Engineer: The target is a bacterial 4Fe-4S binding domain-containing protein.

Target sequence: MGDIYKELATHLDNLPGGFPETASGVELRILKRLFSPEEALVATKLTMKPEPVDAFARRTGDNREELGETLESMAGKGLIFRTYKDGIVMYSAAMFVIGIWEYHVHDLDADLVNDVNEYLPHLAREVWDKVETKQLRVVPVSASVAPETAIASYEDAEQLIRAQSKITVQPCICRKEHEVVGKPCQYPLEVCFSFGGAAYYYEQNNIGRSIDVEEALKILETGREAGLIIQPGNAQKSANICMCCSCCCQVLKNIKVLEKPAEEVHSNYFAVVDDDECVACGDCEERCHMDAIIVDDHAEINLDRCIGCGVCVPACPTSAIQLRAKPQENTYVPPKLTYQTYLRMAKERGKLAAKPATRQTE

Starting minibinder: QDTFRELYDSEGDFWELLDRLEQIIEKLEEQGNPEQVEELIDALALFFDGDDDDDDENAYEAFFKFLDRLFSAFLRRQ

Analyst: All structures and binding outcomes here are computed predictions, not measurements.

Engineer: Pick the word for binding with the binder edits F14N, E29D and D51A: stronger or weaker?

Analyst: Weaker, in the prediction. Binder F14 rests against target M48 and K49, whereas asparagine only hydrogen-bonds to K49. In the binder's loop, D51 touches target Y84, G197 and Y200, but alanine merely grazes Y200. Binder position 29 hardly participates either way. Lost packing may be responsible, though no edit is isolated. The starting design remains the baseline.

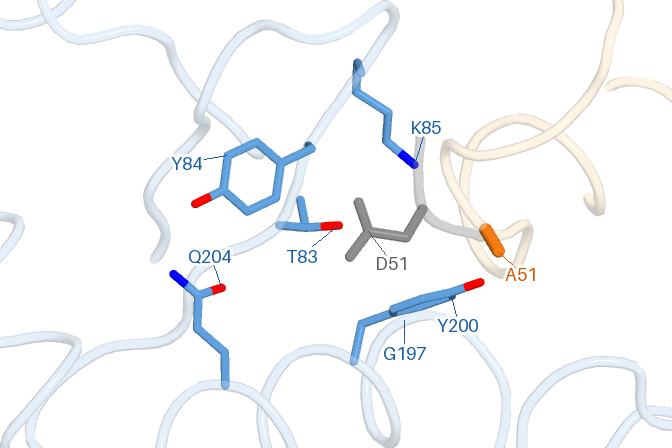
D51A near target Y84, G197 and Y200, with the old side chain gray, the new one orange and target residues blue. Here and below, any dashes link polar atoms that lie close in one sampled model; a bond that most other predictions lack is treated as absent in the text.

Engineer: So if I introduce D49E, does binding go down?

Analyst: No, predicted binding holds steady. This helix 3 residue keeps its backbone hydrogen bond to target G197, and the longer glutamate reaches the backbone of target T338 and Y339. Binder D51 lets go of target Y84, however, perhaps cancelling the benefit. The edit is not kept.

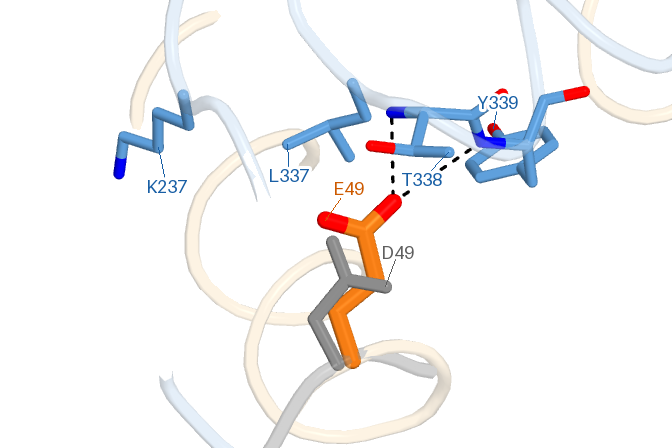
D49E beside target L337, T338 and Y339.

Engineer: Should Y8W with D19Q and E57G be considered a gain-of-binding mutant?

Analyst: Yes, it is predicted to gain binding. In helix 1, tryptophan preserves tyrosine's contacts with target K49 but loses the hydrogen bond to P50. In helix 2, Q19 exchanges a salt bridge with target K347 for packing against L343. Binder G57 only brushes target D86, while binder L44 newly meets target L337. Extra nonpolar contact might help, but the credit cannot be divided. All three edits enter the baseline.

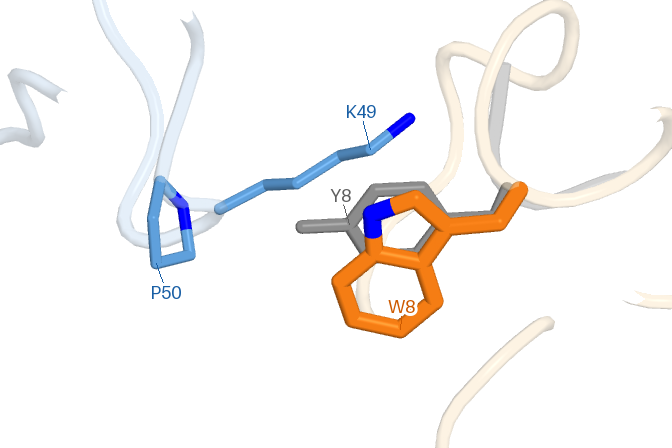
Y8W beside target K49 and P50.

Engineer: Does L18H weaken the interaction with the target?

Analyst: Yes, the modelled interaction weakens greatly. Binder L18, in helix 2, lies against target Y339 and L343, and histidine retains only Y339. Its polar ring probably suits this hydrophobic patch poorly. The baseline stands.

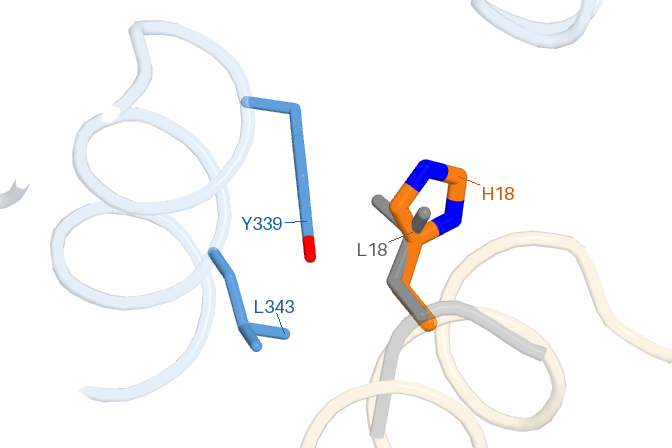
L18H beside target Y339 and L343.

Engineer: If L18A, I41L and F48L were made, would binding suffer?

Analyst: Yes, it is expected to suffer. Each position keeps its target partners: Y339 and L343 for 18, K336 and L337 for 41, and Y339 for 48. Elsewhere in helix 3, binder L44, A45 and D49 lose contacts with target Y339, K237 and G197, respectively. The altered shapes may shift how that helix sits. This mutant is dropped.

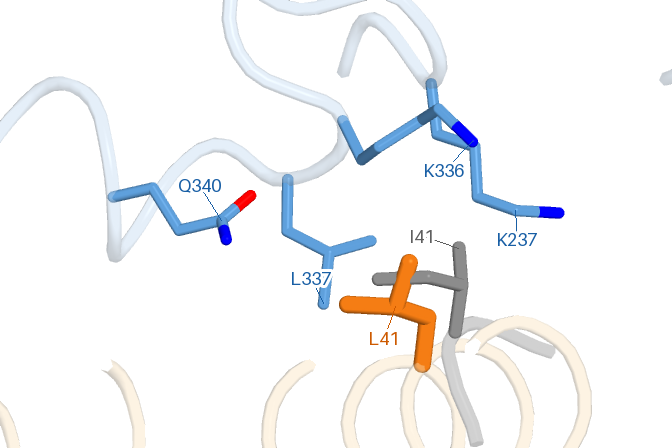
I41L near target K237, K336 and L337.

Engineer: Would D52P be a gain or a loss for binding?

Analyst: A predicted gain. In the baseline, this loop aspartate has no lasting target contact, while proline nestles against target Y84 and Y200. Binder G50 also gains a backbone hydrogen bond to target G197. Proline's nonpolar ring suits aromatic neighbours, and its rigidity may steady the loop. D52P joins the baseline.

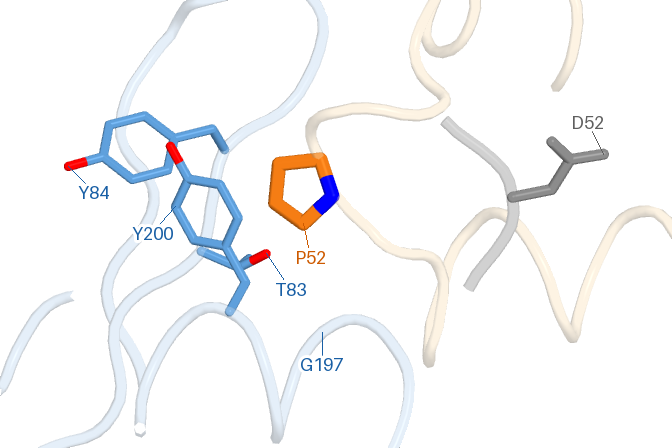
D52P near target Y84 and Y200, with the old binder laid onto the new pose.

Engineer: Which word fits binding with L17Q, L44V and F47W: stronger or weaker?

Analyst: Much weaker, as modelled. Binder Q17 replaces packing against target K49 with a hydrogen bond. The shorter V44 reaches target L337 but no longer Y339, and W47 stays against target K85 without its backbone hydrogen bond. Binder D49 and G50 also lose their bonds to target G197, suggesting that helix 3 and its loop are unsettled. None of these edits is kept.

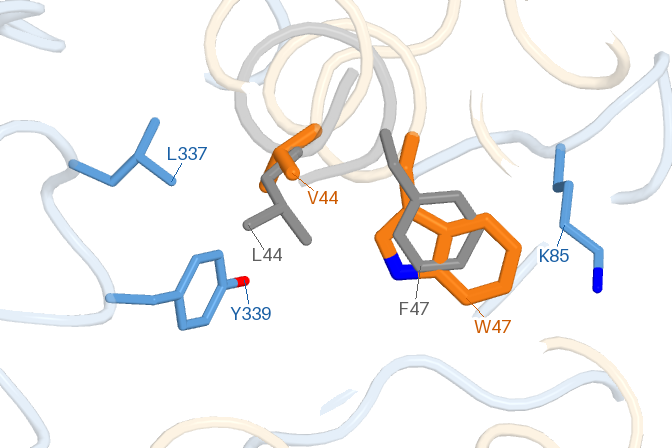
F47W and L44V with target K85, L337 and Y339.

Engineer: So if I introduce E11R, Q19H and L44M, does binding go down?

Analyst: Yes, computed binding drops. Binder R11 loses glutamate's backbone hydrogen bond to target K49, possibly because arginine and lysine repel. H19 largely withdraws from target L343, and M44 keeps target L337 but, like valine, loses Y339. Any of these could matter, and the baseline is unchanged.

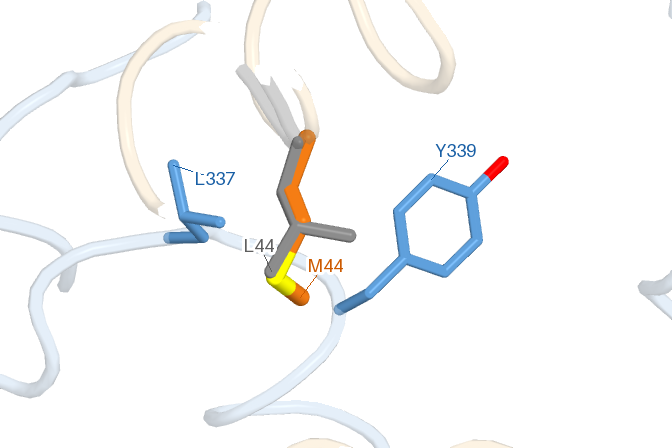
L44M beside target L337 and Y339.

Engineer: Should E22A with L46F and D55T count as a gain-of-binding mutant?

Analyst: No, it shows a large predicted loss. Binder E22, in helix 2, hydrogen-bonds to target Y339 and Q340, which alanine's side chain cannot do. F46 loses leucine's backbone bond to target K85. T55 removes a like charge near target D86, but also a hydrogen bond to it. The missing bonds plausibly add up, and the mutant is set aside.

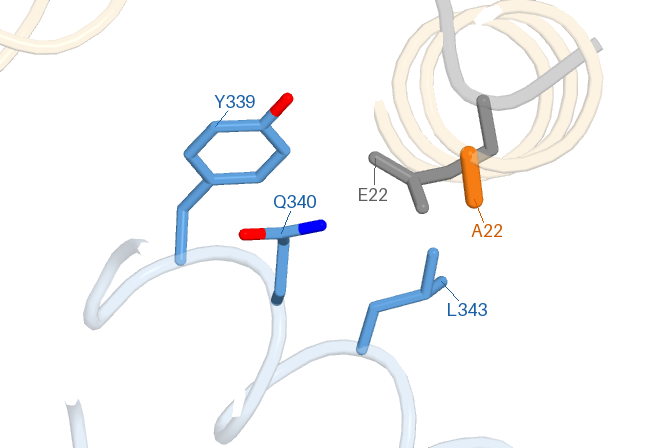
E22A near target Y339, Q340 and L343.

Engineer: Do D13G, F14Y and L18A weaken the interaction?

Analyst: No, the modelled interaction tightens. Along helix 2, Y14 still lies against target M48 and K49, and A18 against target Y339 and L343. G13 gives up a salt bridge to target K355, which binder E11 now leans on, while binder W8 and S10 add contacts with target P50 and K49. This stretch may settle more favourably, though L18A also appears in a losing mutant and cannot be credited alone. All three edits join the baseline.

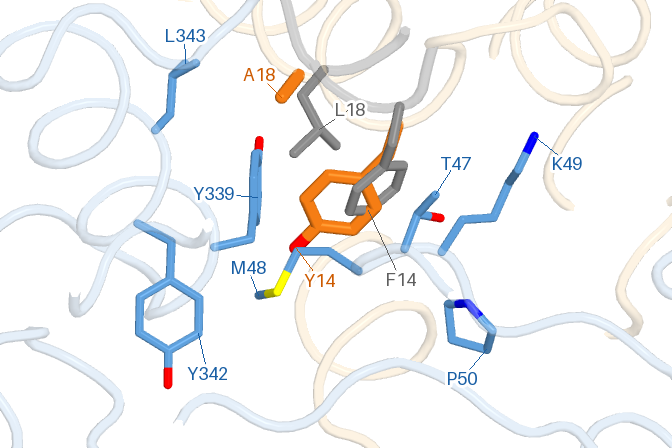
F14Y and L18A with target M48, K49, Y339 and L343.

Engineer: If Y60Q were made, would binding suffer?

Analyst: No, it is predicted to hold steady. In helix 4, glutamine loses tyrosine's contact with target M90 but retains packing against K85 and the backbone bond to D86. The ring seems dispensable, although the baseline keeps Y60.

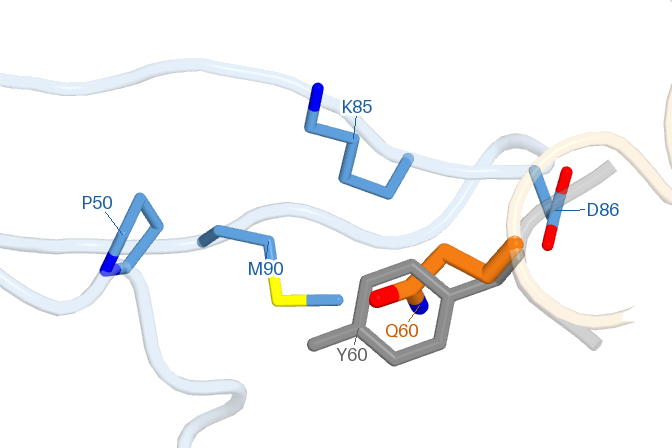
Y60Q near target K85, D86 and M90.

Engineer: Would F48G be a gain or a loss?

Analyst: A large computed loss. Binder F48 presses against target Y339, and glycine has no side chain to do so. It may also loosen helix 3. Binder F47 picks up contact with target Y339, apparently without compensating. F48 stays.

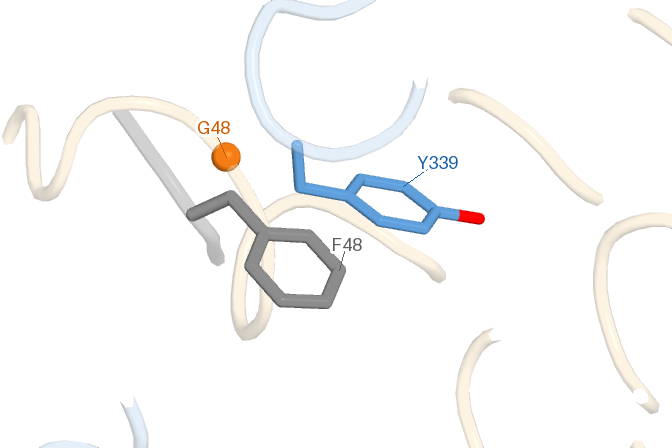
F48G beside target Y339.

Engineer: Pick the word for binding with G13A, D49N and Y60F: stronger or weaker?

Analyst: Far weaker, by prediction, and the local contacts do not explain it well. Binder A13 loses only a glancing touch on target K49, N49 keeps the backbone bond to target G197, and F60 trades packing against target M90 for D86. Binder E11 does lose its salt bridge to target K355, which may contribute. The baseline stands.

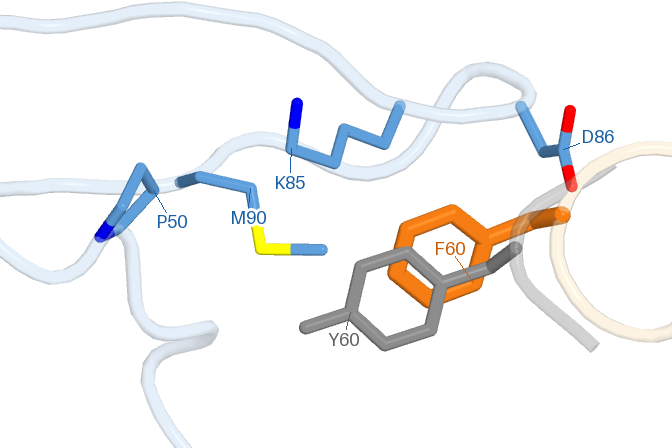
Y60F near target K85, D86 and M90.

Engineer: So if I introduce L46V, does binding go down?

Analyst: No, modelled binding is about equal. This helix 3 position bonds to target K85 through its backbone, which valine also supplies. Binder G50 loses its bond to target G197 at no evident cost. The edit is not adopted.

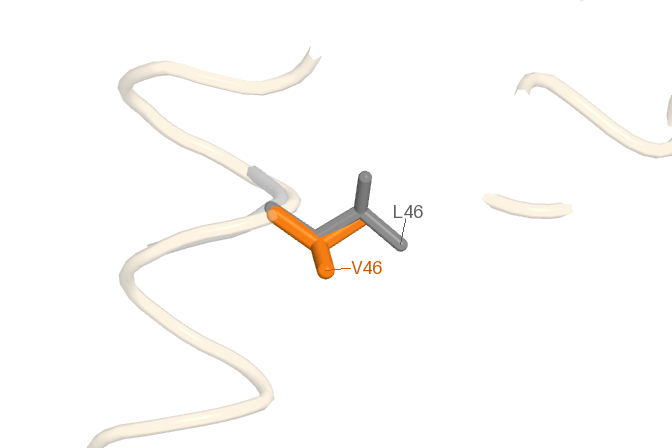
L46V, with no target residue close enough to be drawn.

Engineer: Which design comes out best overall?

Analyst: The one carrying Y8W, D13G, F14Y, L18A, D19Q, D52P and E57G. It is predicted to bind far better than the start, with a confidently modelled interface.

Its sequence: QDTFRELWDSEGGYWELAQRLEQIIEKLEEQGNPEQVEELIDALALFFDGDPDDDDGNAYEAFFKFLDRLFSAFLRRQ

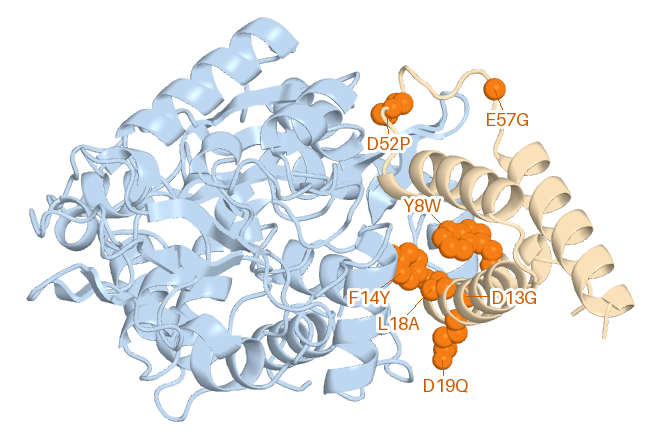
The final complex, with the target pale blue, the binder pale orange and side chains that differ from the start as orange spheres.

Engineer: What does this target want from a binder?

Analyst: The predictions favour nonpolar cover over target L337, Y339 and L343. On the binder, that means phenylalanine at 48, leucine or alanine at 18 and, judging only from combined edits, leucine at 44. They also favour proline at binder position 52, against target Y84 and Y200.

The best design additionally sets aromatic W8 and Y14 against target K49, W15 against target Y342 and L343, and acidic E11, E22 and D42 at target K355, Q340 and K237, respectively. Their individual contributions are not isolated.

Binder positions 46, 49 and 60 hydrogen-bond through their backbones and individually accept valine, glutamate and glutamine, though other replacements there appear in much poorer combinations. The clearest things to avoid, for predicted binding, are histidine at 18 and glycine at 48, which put a polar ring or a gap against the target's hydrophobic patch.